# Tuning a helical minibinder against a Janthinobacterium HPt domain

The target, an HPt domain-containing protein from Janthinobacterium: MTQSYLMIAPPVLLAATGDDRELFCSLSQTFLDTAPALLARLEQAAGAGALTAFVHACHTLRGTTMLLGGHELSALLAELERQARRGEPPGAAPLQQVARLFALTCEEVRLSIANFQDIQ

The starting 77-residue minibinder: MKKKISKKKLKFIEKLADKEEDFLEKQVKKAIKYFKKRLKKNPSDDDEDDIIDAFIEALDEIELMAEAFYMWIIVLL

The site was mostly helical, with a nonpolar patch around the target's Ala16, Leu23, Leu27 and Leu67, bordered by polar residues such as Asp20, His59 and Arg62. The binder's first helix lay against the target's Ala15 to Leu23, while its second reached from His59 and Arg62 across to Thr30 and Thr34.

Every structure and binding verdict here came from computation, with no experimental measurement behind it. Each round applied swaps to the working design, the best binder so far, and was judged against it. Residues are the binder's unless marked as the target's.

## Round 1: Positions 16, 23 and 69

Leu16 went to Tyr, Phe23 to Leu and Phe69 to Leu. Leu16 had rested on target Leu23, and both phenylalanines on target Ala16 and Leu67, with Phe69 also reaching target Leu27. The set was computed to be unfavorable and was dropped. No reliable binding pose emerged; perhaps the smaller leucines left the nonpolar patch underfilled.

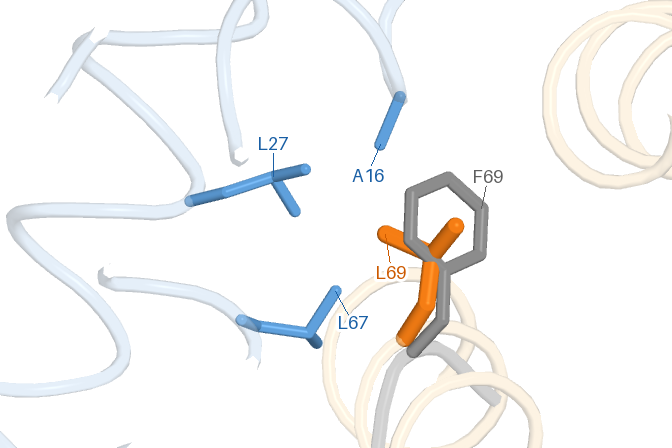
Phe69 to Leu beside target Ala16, Leu27 and Leu67, with the old side chain gray, the new one orange and target residues blue. Throughout, dashed lines are the polar contacts of just the one model drawn; the text goes by what most predictions agree on, which may be fewer bonds.

## Round 2: Positions 67 and 68

Glu67, hydrogen-bonded to target His59, went to Lys, and Ala68, set against target Gly63 and Thr64, went to Val. This pair was computed to be strongly unfavorable, and the binder could not be placed with confidence. Glycine lets a neighboring helix come very close, so a branched valine may not have fitted, though the charge reversal could also have mattered.

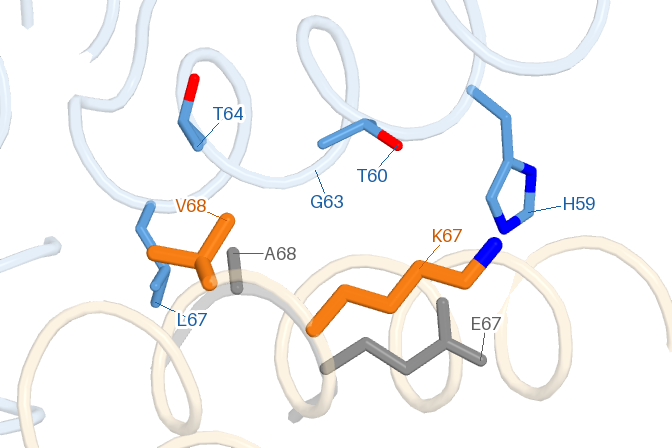
Ala68 to Val and Glu67 to Lys, overlaid on the earlier pose near target His59, Gly63 and Thr64.

## Round 3: Positions 20 and 65

The swaps were Glu20 to Asp and Met65 to Arg. Glu20 had grazed target Ala16, while Met65 lay on target Met66 and Leu67. Together they were computed to be highly unfavorable, leaving no dependable pose. Pressing a charge against nonpolar side chains was a plausible cost.

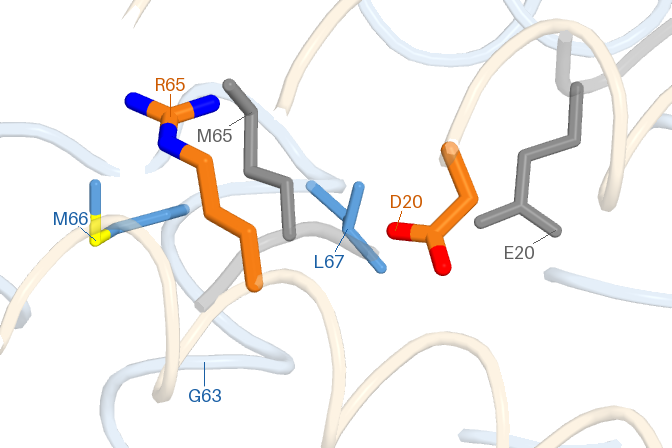
Met65 to Arg and Glu20 to Asp, with target Gly63, Met66 and Leu67.

## Round 4: Positions 15, 61 and 76

Lys15 went to Phe, Glu61 to Ile and Leu76 to Phe. The originals had, respectively, formed a salt bridge with target Asp20 and touched target Met66 and Ser26. The result was computed to be very unfavorable, with the docking uncertain. Removing two charges may have suited the polar rim poorly.

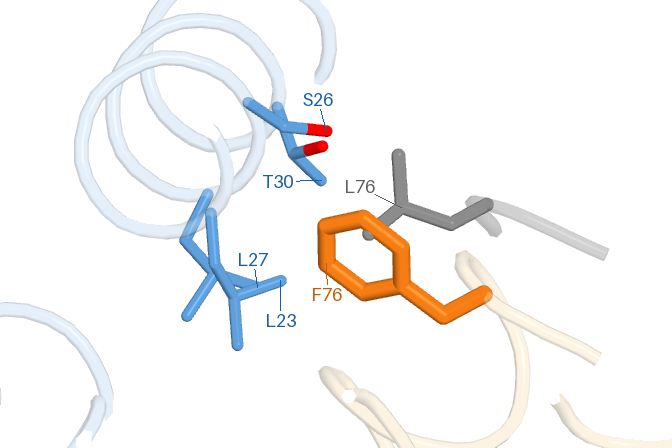
Leu76 to Phe near target Leu23, Ser26, Leu27 and Thr30.

## Round 5: Positions 12 and 16

Phe12 to Tyr came with Leu16 to Ile. Phe12 had brushed target Leu23, and Leu16 sat against it. The change was computed to be roughly neutral, so the starting sequence remained the working design.

Both new residues kept those contacts, as expected of conservative swaps. Ile73 picked up target Leu27, while Lys15 lost its salt bridge to target Asp20.

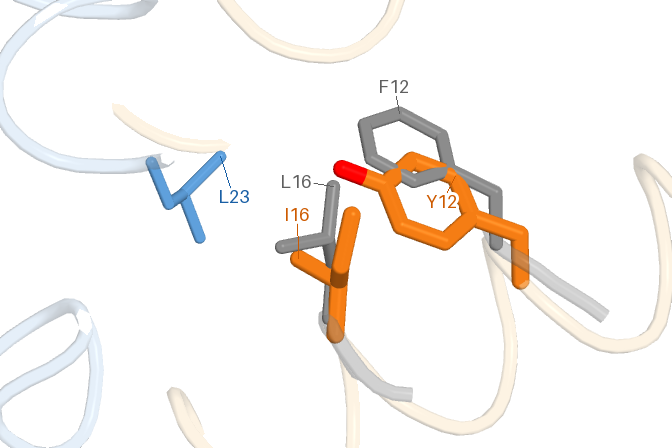
Phe12 to Tyr and Leu16 to Ile beside target Leu23.

## Round 6: Positions 23 and 67

Phe23, which covered target Ala15, Ala16 and Leu67, went to Leu, as did Glu67, the partner of target His59. Computed to be sharply unfavorable, the variant had no trustworthy pose. As in round 1, losing the ring at 23 may have hurt, but that swap was again accompanied.

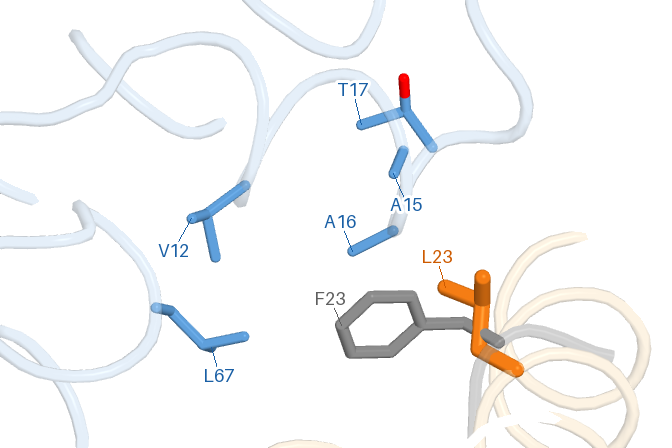
Phe23 to Leu, overlaid on the earlier pose near target Ala15, Ala16 and Leu67.

## Round 7: Positions 19 and 57

Lys19 went to Tyr and Glu57 to Asn. Lys19 had hydrogen-bonded to the backbone of target Thr17 and leaned on that residue and target Leu23; Glu57 had no stable partner. The pair was computed to be unfavorable, and its placement was unresolved. A rigid ring probably could not copy lysine's flexible reach to the backbone.

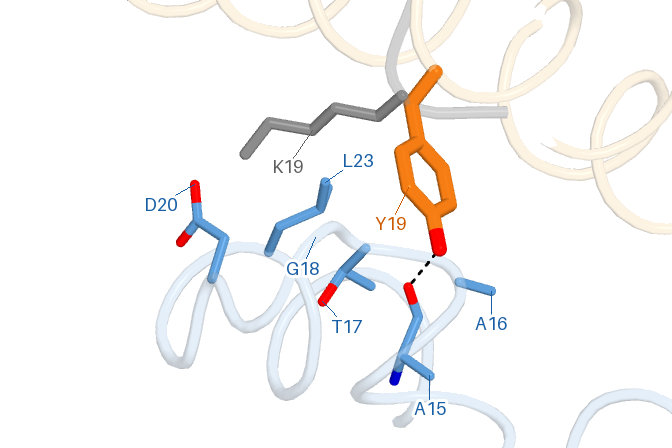
Lys19 to Tyr near target Thr17, Asp20 and Leu23.

## Round 8: Positions 23, 26 and 64

Phe23 went to Trp, Lys26 to Arg and Leu64 to Ala. Phe23 had covered target Ala15, Ala16 and Leu67, Lys26 had no lasting contact, and Leu64 lay on target His59 and Arg62. The combination was computed to be strongly favorable and became the working design.

Trp23 sat on target Ala16 and Leu67, Arg26 hydrogen-bonded to the backbone of target Ala15, and Ala64 kept target His59. Glu63 replaced Glu67 as that histidine's hydrogen-bond partner, Asp60 formed a salt bridge with target Arg62, and Lys15 settled against target Leu23. The larger ring may have covered the patch better while the smaller alanine let the acids approach, but no swap could be credited alone.

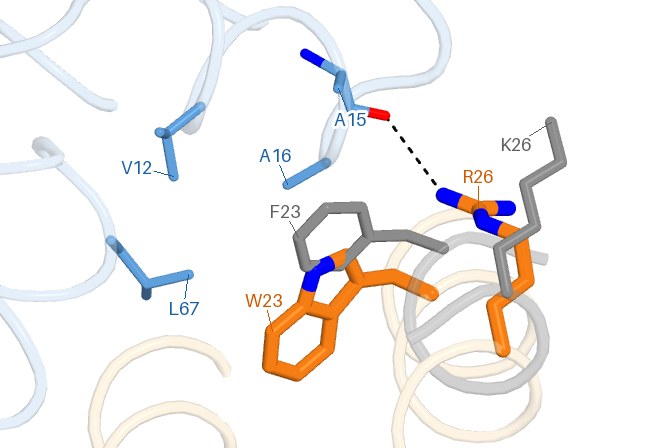
Phe23 to Trp and Lys26 to Arg near target Ala15, Ala16 and Leu67.

## Round 9: Positions 15, 60 and 67

Next came Lys15 to Pro, Asp60 to Glu and Glu67 to Met. Lys15 had engaged target Asp20 and Leu23, Asp60 bridged to target Arg62 near the like-charged target Glu81, and Glu67 skimmed target His59. These were computed to be heavily unfavorable, and no convincing complex formed. Proline likely disturbed the first helix, besides removing a salt bridge.

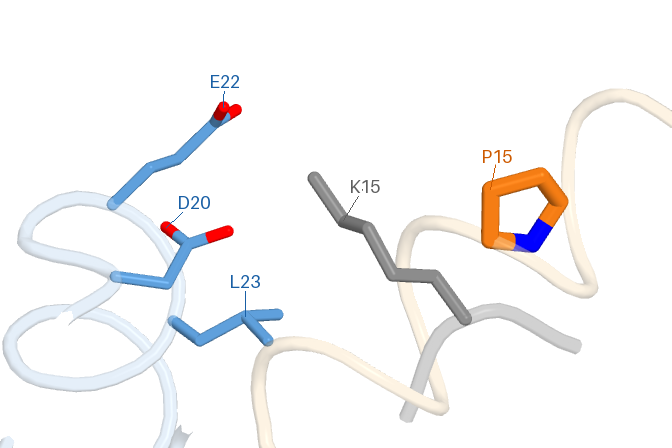
Lys15 to Pro, overlaid on the earlier pose near target Asp20, Glu22 and Leu23.

## Round 10: Positions 26 and 64

Arg26, bonded to the backbone of target Ala15, went to Ile, and Ala64, against target His59, went to Trp. The outcome was computed to be very unfavorable, without a reliable pose. Tryptophan may have been too bulky beside the histidine, and isoleucine's side chain could not hydrogen-bond.

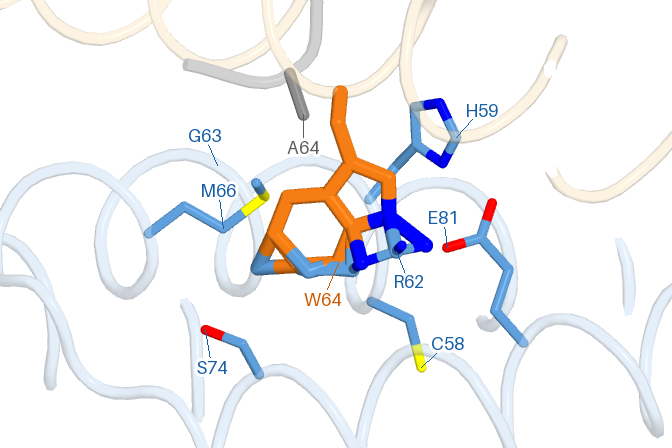
Ala64 to Trp near target His59, Arg62, Gly63 and Met66.

## Round 11: Positions 16, 63 and 75

Leu16 went to Tyr, Glu63 to Lys and Val75 to Phe. They had contacted target Leu27, target His59, and target Thr30 and Thr34, respectively. This trio was computed to be markedly unfavorable.

Tyr16 lay on target Leu23 instead, Lys63 only grazed target His59 as Glu67 took over the hydrogen bond, and Phe75 added target Asp33. Phe12 and Lys15 lost target Leu23, and Lys15 its salt bridge, suggesting that tyrosine had crowded its neighbors.

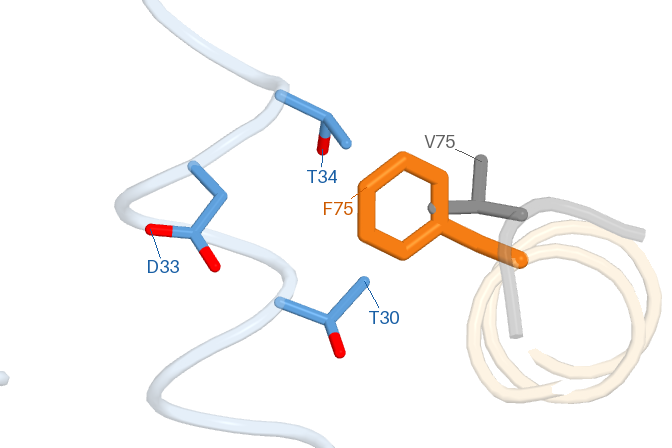
Val75 to Phe beside target Thr30, Asp33 and Thr34.

## Round 12: Positions 71 and 72

Met71 to Gly was paired with Trp72 to Tyr. Met71 had touched target Thr60, while Trp72 spanned target Leu27, Thr30, Phe31, Thr64 and Leu67. The pair was computed to be strongly unfavorable.

Gly71 made no lasting contact, and Tyr72 retained only target Leu27 and Thr30. The smaller ring apparently could not fill the pocket, and glycine may also have loosened the helix.

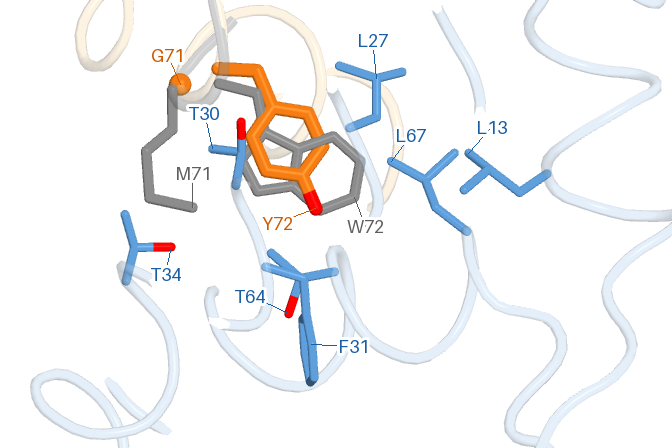
Trp72 to Tyr and Met71 to Gly, with target Leu27, Thr30, Phe31, Thr64 and Leu67.

## Round 13: Positions 20 and 58

Glu20 went to Ala and Ala58 to Ser; neither had a steady target partner. The swaps were computed to be favorable, and both entered the working design.

Ala20 just brushed target Ala16, Ser58 stayed clear, and Arg26 lost its hydrogen bond to target Ala15. These contacts did not explain the gain, though shedding a charge near nonpolar surface might have helped.

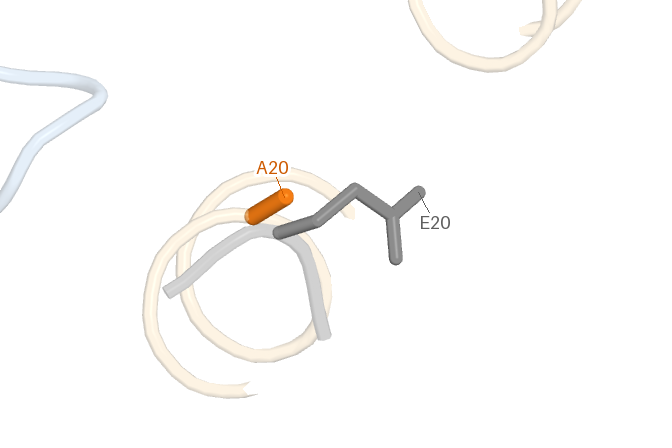
Glu20 to Ala, with no target residue near enough to be drawn.

## Round 14: Positions 26 and 64

Arg26, now only skimming target Ala15, went to Met, and Ala64, still on target His59, went to Pro. The variant was computed to be highly unfavorable.

Met26 made no stable contact. Pro64 kept target His59, but Glu57 lost a salt bridge it had acquired with target Arg62. Proline probably strained the second helix, outweighing new packing by Phe69 and Met71.

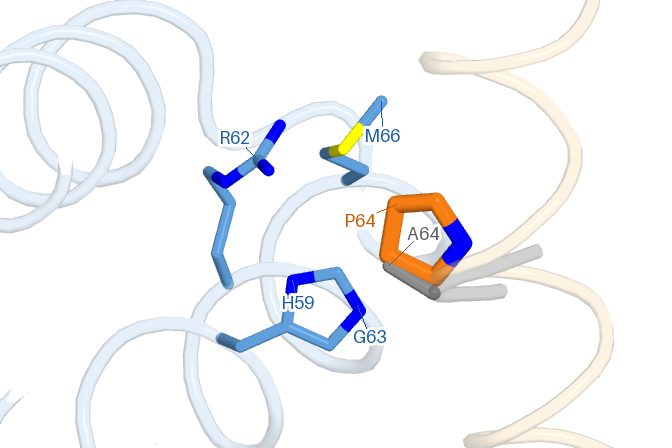
Ala64 to Pro near target His59, Arg62, Gly63 and Met66.

## Round 15: Positions 60, 63 and 76

The swaps were Asp60 to Ser, Glu63 to Leu and Leu76 to Val. The acids had held target Arg62 and His59, respectively, while Leu76 brushed target Ser26, Leu27 and Thr30. Their joint effect was computed to be very unfavorable.

Ser60 barely reached the target, Leu63 lost contact, and Val76 behaved much like leucine. Glu61 and Glu67 took over target Arg62 and His59, yet Phe12 and Lys15 lost target Glu22. The substitute pairings may have required a poorer overall fit.

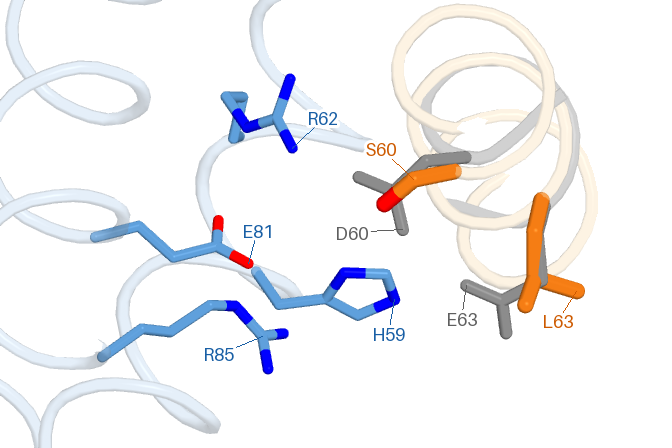
Asp60 to Ser and Glu63 to Leu near target His59, Arg62 and Glu81.

## Round 16: Positions 16, 64 and 75

Leu16 went to Pro, Ala64 to Arg and Val75 to Ile. They had rested on target Leu23 and Leu27, target His59, and target Thr30 and Thr34, respectively. This set was computed to be sharply unfavorable.

Arg64 hydrogen-bonded to target His59 and bridged to target Glu81, but approached the positive target Arg62 and Arg85. Ile75 kept valine's contacts. Pro16 lost target Leu27 and Phe12 lost its packing, so helix distortion and charge repulsion were both plausible causes.

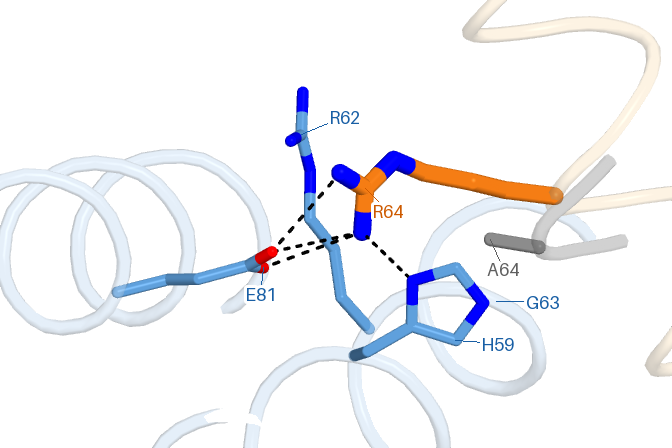
Ala64 to Arg among target His59, Arg62, Gly63 and Glu81.

## Round 17: Positions 12, 63 and 69

Phe12 went to His, Glu63 to Ser and Phe69 to His. Phe12 had covered target Glu22, Leu23 and Ser26, Glu63 bonded to target His59, and Phe69 lay on target Leu67. The changes were computed to be strongly unfavorable.

His12 disengaged, Ser63 barely reached its partner, and Lys15 and Leu16 lost contacts, although Lys19 bridged to target Asp20. His69 touched target Ala16 and Leu67, but a polar ring probably suited them poorly.

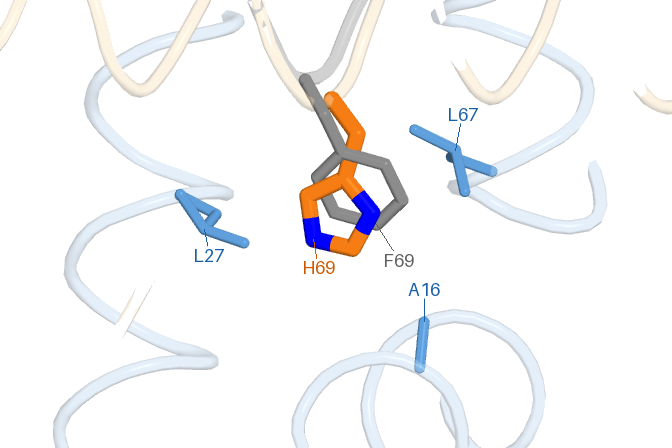
Phe69 to His beside target Ala16, Leu27 and Leu67.

## Round 18: Positions 26, 64 and 67

Arg26, Ala64 and Glu67 each went to Ile. Arg26 had grazed target Ala15, while Ala64 sat on target His59 and Glu67 skimmed it. Computed to be heavily unfavorable, this variant could not be docked reliably. Branched, nonpolar bulk may have crowded the histidine.

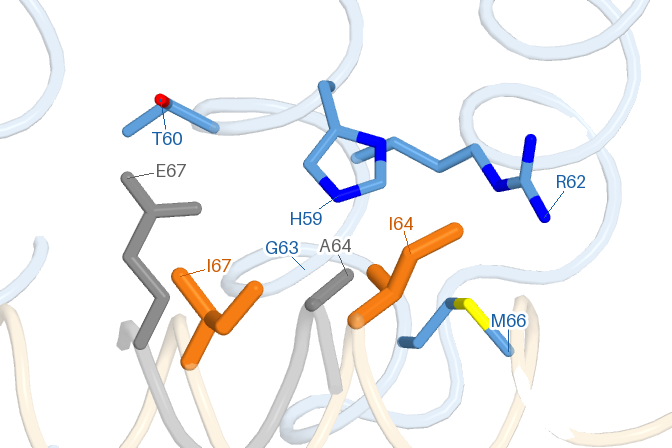
Ala64 to Ile and Glu67 to Ile near target His59, Thr60 and Arg62.

## Round 19: Positions 65, 75 and 76

Met65 went to His, Val75 to Leu and Leu76 to Asp. Met65 had lain on target Met66 and Leu67, Val75 on target Thr30 and Thr34, and Leu76 lightly on target Ser26, Leu27 and Thr30. The group was computed to be very unfavorable, and its pose was uncertain. As in round 3, added polarity beside nonpolar surface was a likely cost.

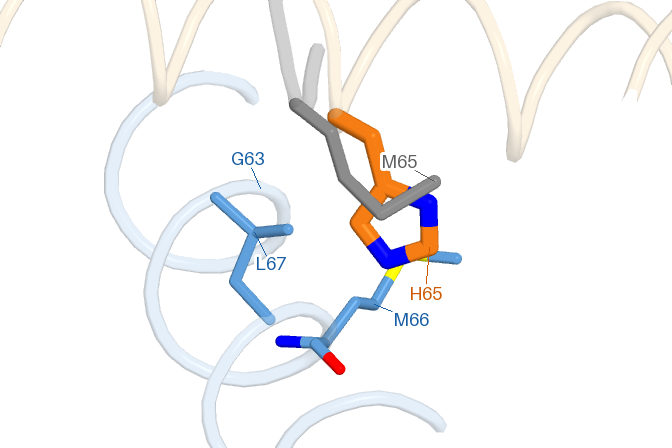
Met65 to His near target Gly63, Met66 and Leu67.

## The best design

The best design came from round 13 and carried Glu20 to Ala, Phe23 to Trp, Lys26 to Arg, Ala58 to Ser and Leu64 to Ala. It was computed to be far more favorable than the start, with a confidently predicted interface.

Its sequence: MKKKISKKKLKFIEKLADKAEDWLERQVKKAIKYFKKRLKKNPSDDDEDDIIDAFIESLDEIEAMAEAFYMWIIVLL

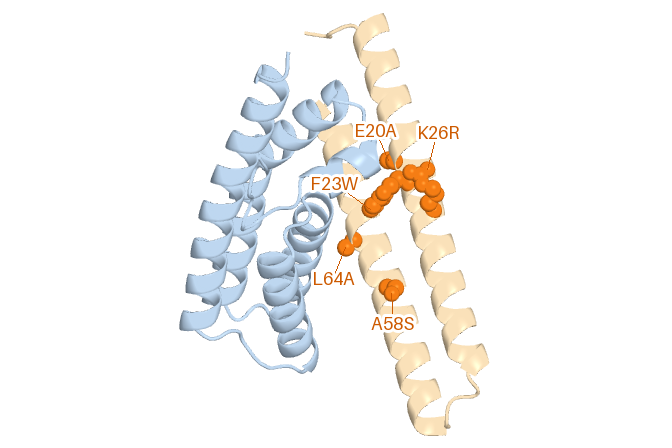
The final complex, with the target pale blue, the binder pale orange and side chains that differ from the start as orange spheres.

## What this target wants

Because swaps always came in groups, these preferences are inferences. The predictions favored a nonpolar center: Trp72 in the pocket around target Leu27, Phe31 and Leu67, Trp23 over target Ala16 and Leu67, and Met65 and Phe69 alongside. Phe12 and an aliphatic residue at 16 suited target Leu23, while Val75 suited target Thr30 and Thr34. Alanine was favored at 64 and 68, facing target His59 and Gly63.

At the rim, the predictions favored Lys15 near target Asp20 and Glu22, Lys19 beside target Thr17, and acids at 57, 60, 63 and 67 around target Arg62 and His59. They argued against prolines within the helices, bulk at 64 or 68, smaller side chains at 23 or 72, polar groups at 65 or 69, and removing the acids beside target His59.